Designing a minibinder against a Pseudomonas KTSC domain protein

The binder covered a surface of beta strands and adjoining loops on its target, a KTSC domain-containing protein from Pseudomonas. This surface offered an exposed strand edge, several aromatic side chains and many acidic ones. All structures and binding effects described here were predictions from computer-generated interfaces, and none was measured.

Target sequence: MAKKSRFYRIKTRNGYGPLEDWTVPARKRSLAVAYFRTADIDVYHAEHLGQVEVNTYADPSRGVFFAATVGGADYLFEYGAPGYEWLKDLFEDQFYDAAQELDD

Starting binder, 83 residues: GSLDAPDPRLKQPINVRLTRPDGRVVIVQIPAGISAAEIARRLRRADPDLGEYSEDRLERALAIYADKKAQGREVDLRDLLRQ

The binder's second strand paired with the target backbone at Asp74 and Leu76, while its first strand lay against target Trp22. Its first helix presented arginines to target Asp59 and Glu78, and its second helix reached target Pro18 and Glu20. Each candidate was made from the best design so far, called the baseline, and compared with it. Residues below belong to the binder unless assigned to the target.

The first candidate changed Asn15 to Asp, Arg24 to Ile and Ala70 to Tyr. Predicted affinity diminished versus the baseline. Asn15 had hydrogen-bonded to the backbone of target Asp21, Arg24 had formed a salt bridge with target Asp74, and Ala70 had rested on target Pro18. The candidate could not be placed reliably, so its contacts were unknown, but a shift toward negative charge plausibly suited this acidic surface poorly.

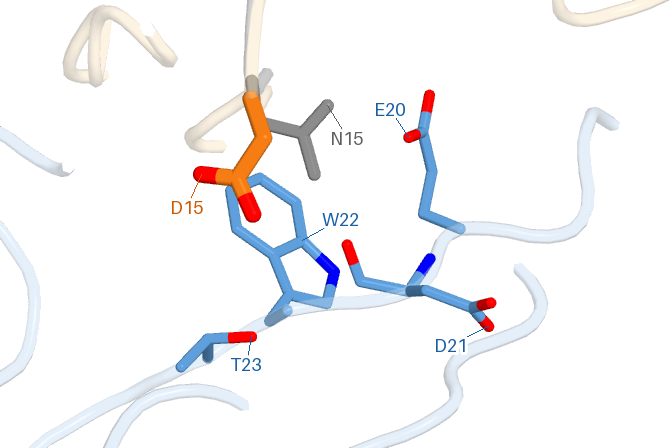
Asn15 to Asp, overlaid on the baseline pose near target Glu20, Asp21 and Trp22, with the old side chain gray, the new one orange and target residues blue. These views use one predicted model apiece and draw its polar contacts as dashes; only those that persist from model to model count as bonds in the text.

The model suggested that Gln12 to Ile with Pro31 to Thr left affinity about where it was. Both positions lay in loops. Ile12 gave up a hydrogen bond to target Asn14 and shifted its packing from target Ile41 to Pro18, while Thr31 hydrogen-bonded to the backbone of target Gly80. Gains and losses may have balanced, and the edits were not kept.

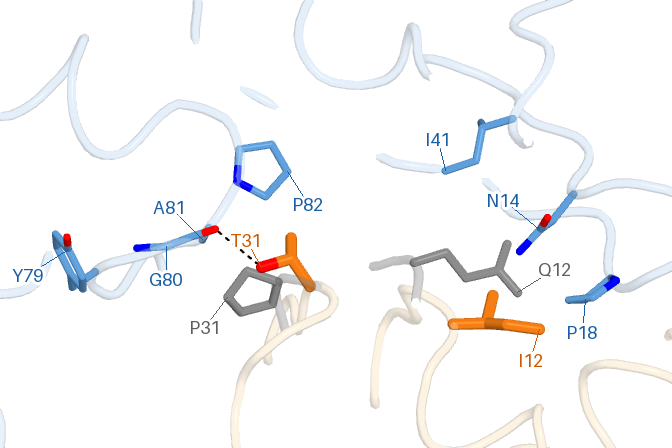
Pro31 to Thr and Gln12 to Ile, with target Asn14, Pro18, Ile41 and Gly80.

Changing Gln12 to Phe and Ile27 to Asn kept predicted binding roughly steady. Phe12 still touched target Asn14, though without the hydrogen bond. On the second strand, Asn27 preserved the pairing with target Asp74 and Leu76 and the packing against target Tyr75. Strand pairing uses backbone atoms, which may explain why a polar replacement was tolerated. The baseline stayed unchanged.

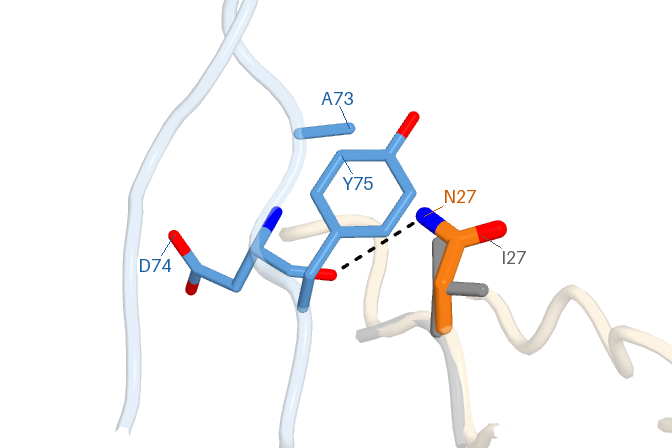
Ile27 to Asn, beside target Ala73, Asp74 and Tyr75.

The candidate with Ile27 to Leu and Arg42 to Val was expected to bind less avidly than the baseline. From the first helix, Arg42 had made a salt bridge with target Glu78 and a hydrogen bond to the backbone of target Tyr79. No dependable complex emerged, but a valine side chain can supply neither interaction, a likely part of the cost.

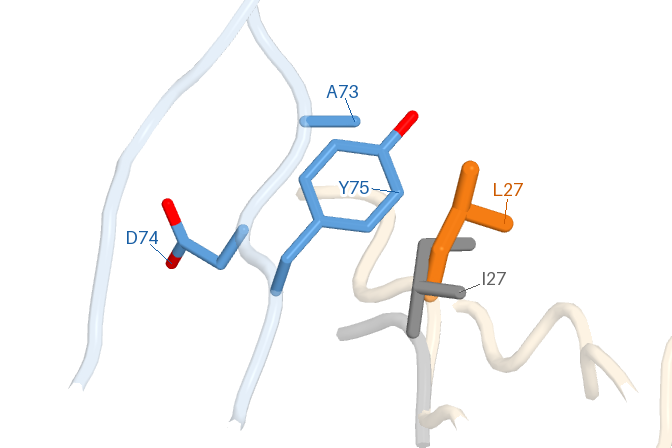
Ile27 to Leu, beside target Ala73, Asp74 and Tyr75.

With Ile14 to Val, Ile27 to Leu and Arg42 to Phe, computed affinity fell below the baseline. Ile14, on the first strand, had only grazed target Glu20 and Trp22. The new arrangement was uncertain, and losing the charge at position 42 could not be separated from the strand edits.

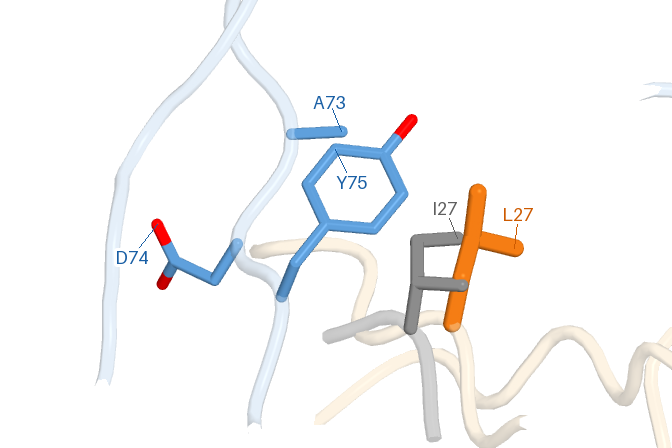
Ile27 to Leu, with target Ala73 through Tyr75.

The model suggested that Arg41 to Glu, Arg42 to Glu and Arg45 to Thr left affinity lower than before. These edits removed the first helix's salt-bridge partners for target Asp59 and Glu78 and added negative charge nearby. Repulsion was a reasonable inference, although there was no trustworthy structure to confirm it.

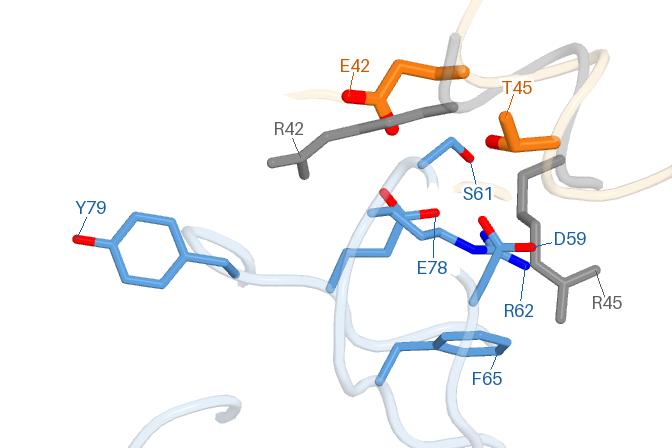
Arg45 to Thr and Arg42 to Glu, with target Asp59, Arg62 and Glu78.

Together, Asn15 to Phe, Ile27 to Glu and Arg45 to Glu lowered predicted binding. Arg45 had lain against target Arg62 and Phe65 while pairing with target Asp59. In the old orientation, Glu45 would have set one acid against another, but the candidate's own orientation was unresolved and any of the edits could have contributed.

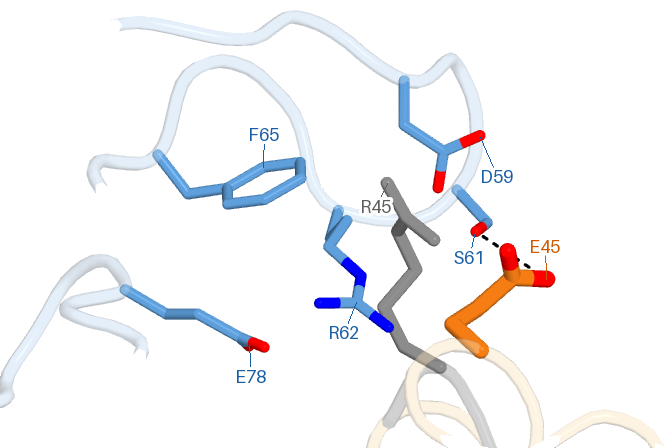
Arg45 to Glu, near target Asp59, Arg62 and Phe65.

The candidate carrying Ile14 to Leu and Gln29 to Lys was predicted to bind less avidly than the baseline. Gln29, on the second strand, had rested against target Trp22 and hydrogen-bonded to the backbone of target Thr23. A charged lysine may have fitted this aromatic neighbourhood less well than a neutral amide, though its contacts could not be established.

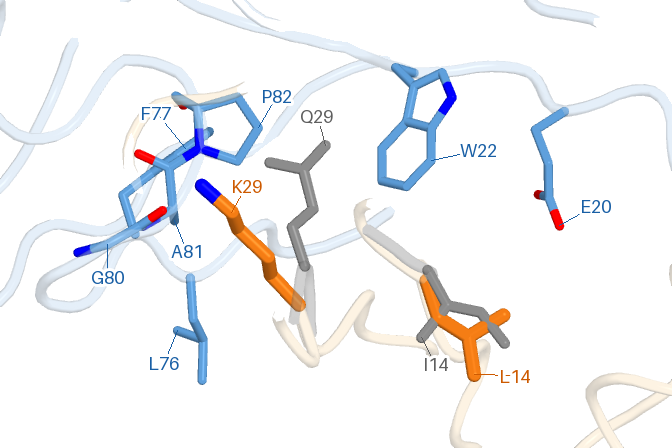
Gln29 to Lys and Ile14 to Leu, overlaid on the baseline pose near target Glu20, Trp22 and Phe77.

For Arg44 to Trp with Arg45 to Lys, modelled affinity diminished. Arg44 had only brushed target Arg62, whereas Arg45 held the salt bridge to target Asp59. Lysine keeps the charge but lacks arginine's broad, flat hydrogen-bonding group. With no reliable placement, either that difference or the bulky tryptophan could have been responsible.

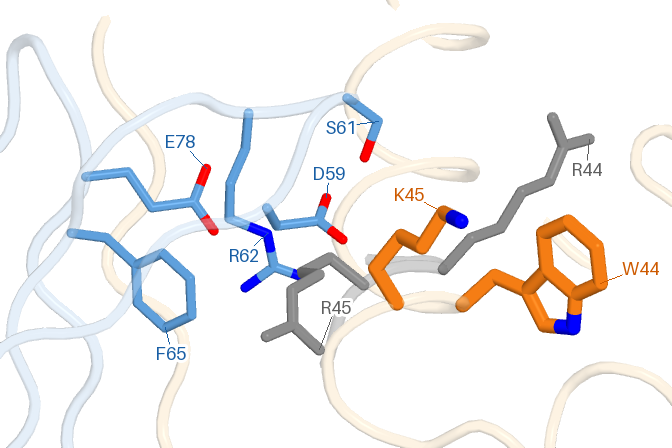
Arg45 to Lys and Arg44 to Trp, with target Asp59, Arg62 and Phe65.

The model suggested that Gln29 to Arg, Ala46 to Ser and Ala70 to Leu left affinity below the baseline. Ala46, on the first helix, had scarcely reached target Leu76. The other edits put a charge at the position facing target Trp22 and extra bulk at the one facing target Pro18. Either might have hurt, but the complex was too uncertain to tell.

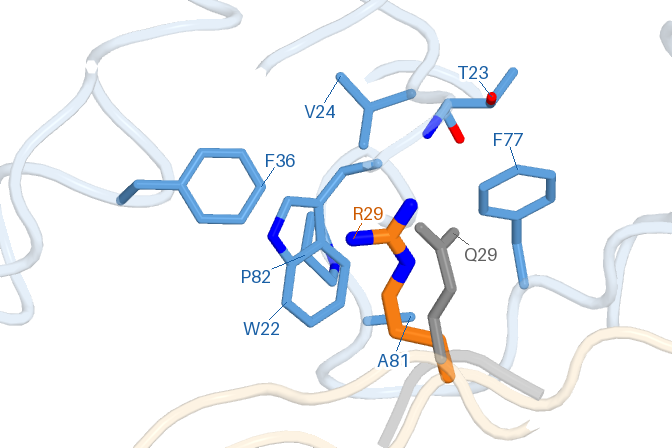
Gln29 to Arg, overlaid on the baseline pose near target Trp22, Thr23 and Phe77.

Changing Arg42 to His and Leu43 to Asn lowered computed binding. Histidine is shorter than arginine and mostly uncharged, making it a doubtful partner for target Glu78. Leu43 had made no consistent target contact, so a polar residue there may instead have disturbed the binder's fold. No clear binding geometry was available to test either idea.

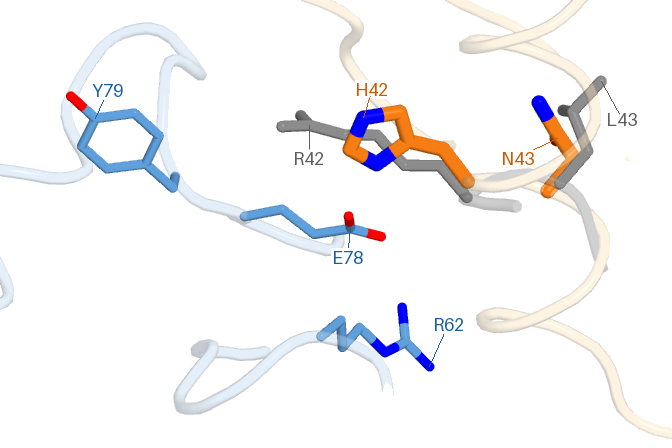
Arg42 to His and Leu43 to Asn, with target Arg62, Glu78 and Tyr79.

The candidate with Gln29 to Glu and Arg44 to Leu was expected to bind less avidly than the baseline. Its position on the target remained unsettled. Glutamate has nearly glutamine's shape, but its charged side chain cannot donate a hydrogen bond, which may have mattered beside target Trp22 and Thr23. Both signs of charge at position 29 had now accompanied predicted losses, always alongside other edits.

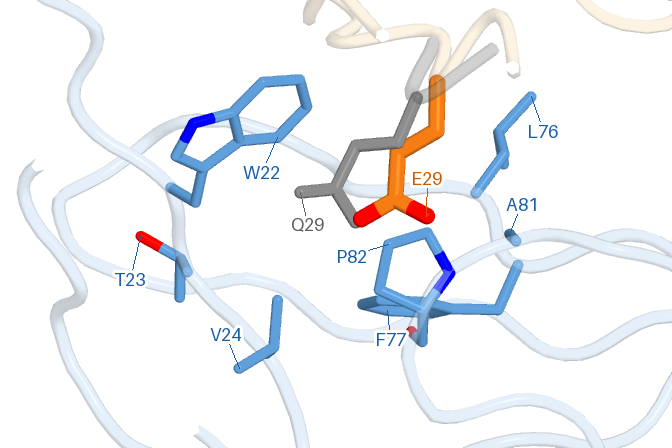
Gln29 to Glu, overlaid on the baseline pose near target Trp22, Thr23 and Phe77.

With Val26 to Tyr and Arg45 to Trp, predicted affinity declined. Val26, on the pairing strand, had sat against target Leu76. The larger rings may have crowded the interface, and tryptophan could not replace the salt bridge to target Asp59, although neither ring could be located with confidence.

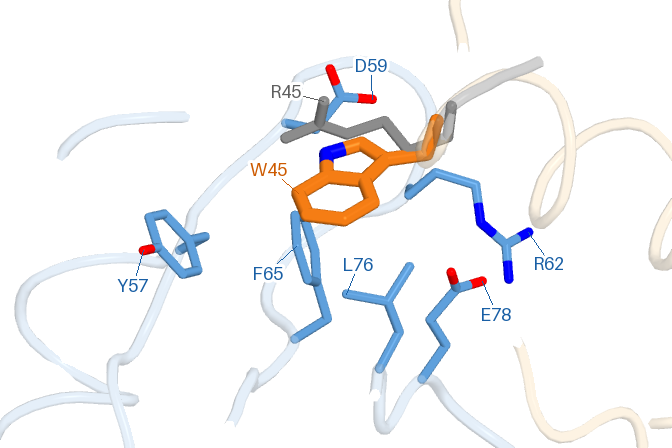
Arg45 to Trp, near target Asp59, Arg62, Phe65 and Leu76.

The model suggested that Asn15 to Leu with Val25 to Ala left affinity lower than before. Leucine lacks the amide that had suited the backbone of target Asp21, and alanine offers less surface than valine had presented to target Ala73. Without a credible complex, these explanations remained inferences. The starting design was still the baseline.

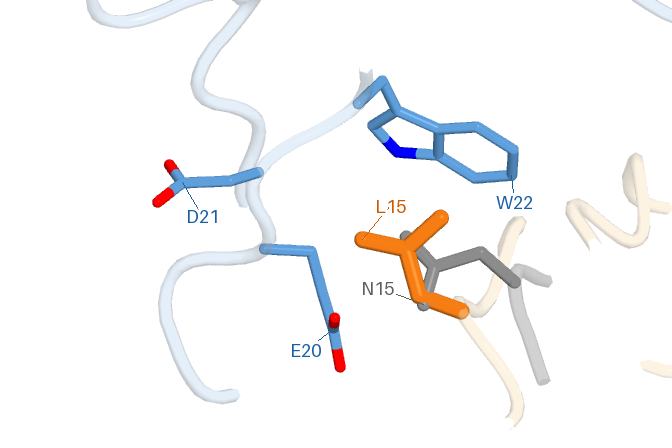
Asn15 to Leu, beside target Glu20, Asp21 and Trp22.

Changing Gln29 to His and Ile30 to Leu raised predicted binding greatly. His29 kept glutamine's contact with target Trp22 and its hydrogen bond to the backbone of target Thr23, and added packing against target Tyr75 and Phe77. A flat, largely neutral ring probably suited this aromatic cluster better than the flexible, charged side chains tried earlier. Leu30, like Ile30, made no persistent target contact, though it could have helped by adjusting the strand. Both edits entered the new baseline.

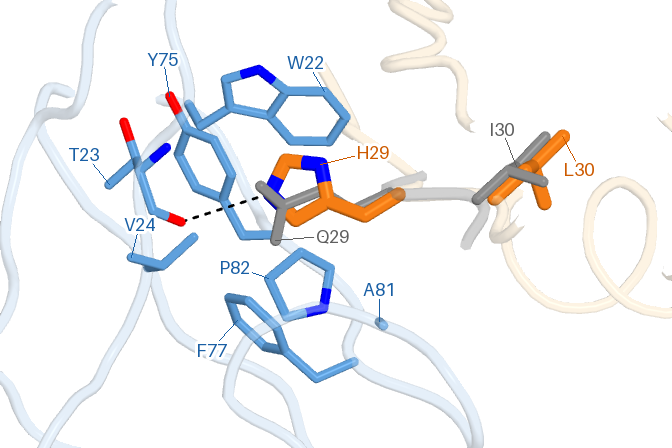
Gln29 to His and Ile30 to Leu, with target Trp22, Thr23, Tyr75 and Phe77.

The candidate adding Leu10 to Phe, Asp22 to Ser and Ala46 to Arg was predicted to bind far more avidly than that baseline. Where alanine had hardly reached the target, Arg46 formed salt bridges with target Asp59 and Glu78 and lay against target Phe65 and Leu76. Arginine seemed well matched to this spot, with a long stem for the nonpolar residues and a charged tip for the acids.

Elsewhere, Glu38 no longer sat close to the like-charged target Glu78, and His29 lost its hydrogen bond to target Thr23. The loop positions 10 and 22 had no stable target contact before or after, but their effects were not separated from that of Arg46. All three edits were carried forward.

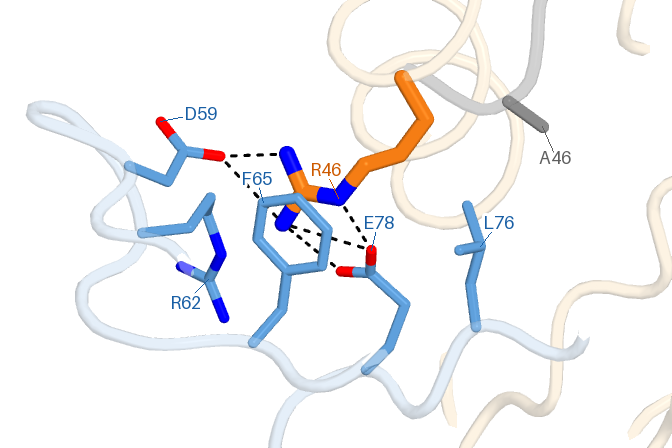
Ala46 to Arg, with target Asp59, Phe65, Leu76 and Glu78.

With Pro31 to Gly, Arg42 to Phe and Lys69 to His, computed affinity diminished sharply versus the updated baseline. Phe42 packed against target Arg62, Phe65, Leu76 and Glu78 but lost arginine's salt bridge and hydrogen bond. His69, on the second helix, replaced a salt bridge to target Glu20 with a hydrogen bond, and Gly31 only skimmed target Gly80 and Ala81, where proline had rested. Arg46 also lost its bridge to target Asp59. The added packing apparently could not repay these losses, and the edits were dropped.

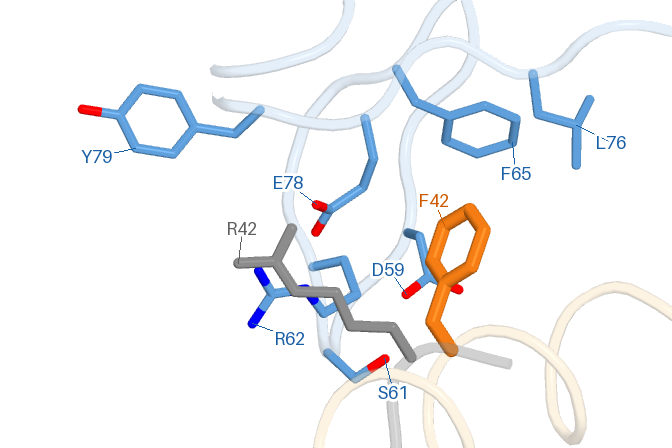
Arg42 to Phe, with target Arg62, Phe65, Leu76 and Glu78.

The model suggested that Arg42 to Ala with Arg46 to Leu left affinity much lower than before. Leu46 retained nonpolar contact with target Phe65 and Leu76, while Ala42 made only glancing contact. Neither could form the salt bridges that the arginines had made with target Asp59 and Glu78, implying that this patch rewarded charge pairing as well as packing.

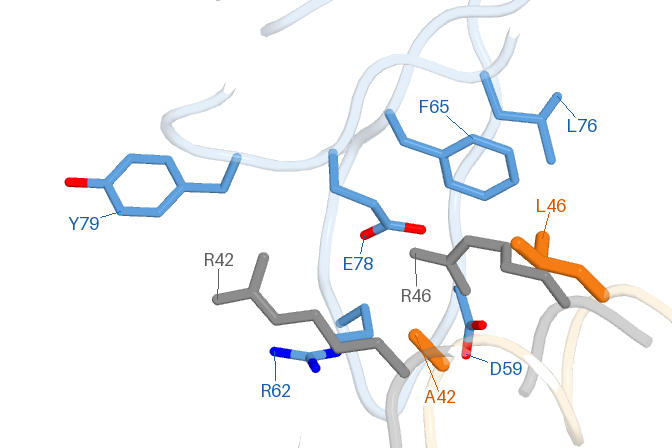
Arg46 to Leu and Arg42 to Ala, with target Asp59, Phe65, Leu76 and Glu78.

Changing Ile27 to Leu and Arg42 to Tyr lowered predicted binding greatly. Leu27 preserved the strand pairing and the contact with target Tyr75. Tyr42, however, lost the interactions with target Glu78 and Tyr79 and merely brushed target Arg62. The contacts pointed to position 42 as the likelier cause, although neither edit was tried alone.

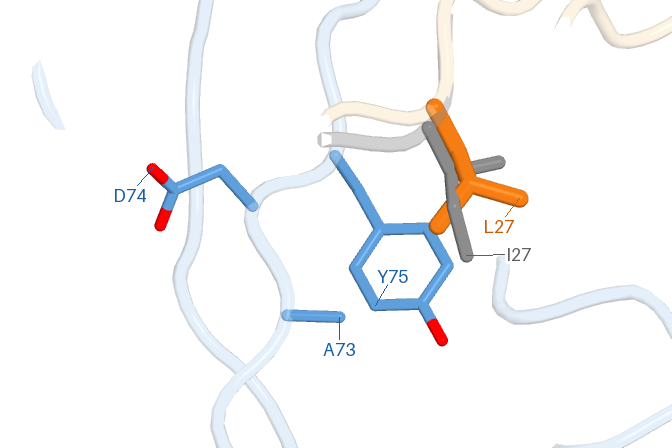
Ile27 to Leu, alongside target Ala73, Asp74 and Tyr75.

The best design overall carried Leu10 to Phe, Asp22 to Ser, Gln29 to His, Ile30 to Leu and Ala46 to Arg. Its interface was modelled with confidence, and its predicted binding was far better than that of the start.

Final binder: GSLDAPDPRFKQPINVRLTRPSGRVVIVHLPAGISAAEIARRLRRRDPDLGEYSEDRLERALAIYADKKAQGREVDLRDLLRQ

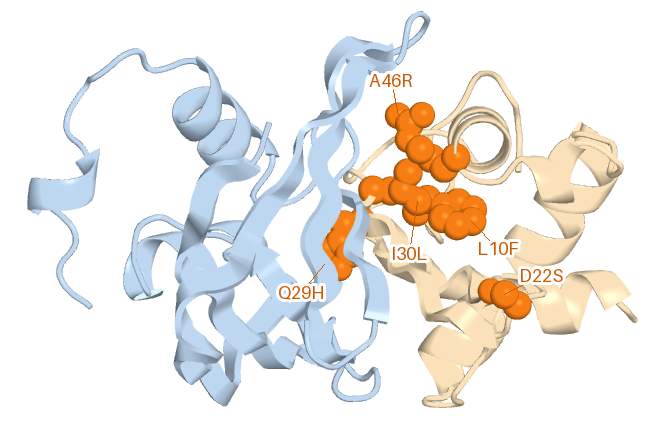
The whole final complex, with the target pale blue, the binder pale orange and side chains that differ from the start as orange spheres.

The predictions favored a binder strand paired with the target backbone at Asp74, Leu76 and Glu78, with valines at positions 25, 26 and 28 covering target Ala73 and Leu76. Position 27 accepted asparagine as well as isoleucine. At position 29 they favored a compact, largely neutral ring, histidine, against target Trp22, Tyr75 and Phe77. On the first helix they favored arginines at 42, 45 and 46, facing target Asp59 and Glu78. Around this centre, the best design kept the amide of Asn15 beside target Glu20 through Trp22, and paired Lys11, Arg24 and Lys69 with target Asp40, Asp74 and Glu20, respectively.

The changes to avoid, by these predictions, were replacing those helix arginines, even with residues that packed well, putting a fully charged side chain at 29, and giving up Asn15. Because every candidate combined edits, the evidence was firmest for the overall pattern: a paired strand, a ring against the aromatic cluster, and long, positively charged side chains reaching the target's acids.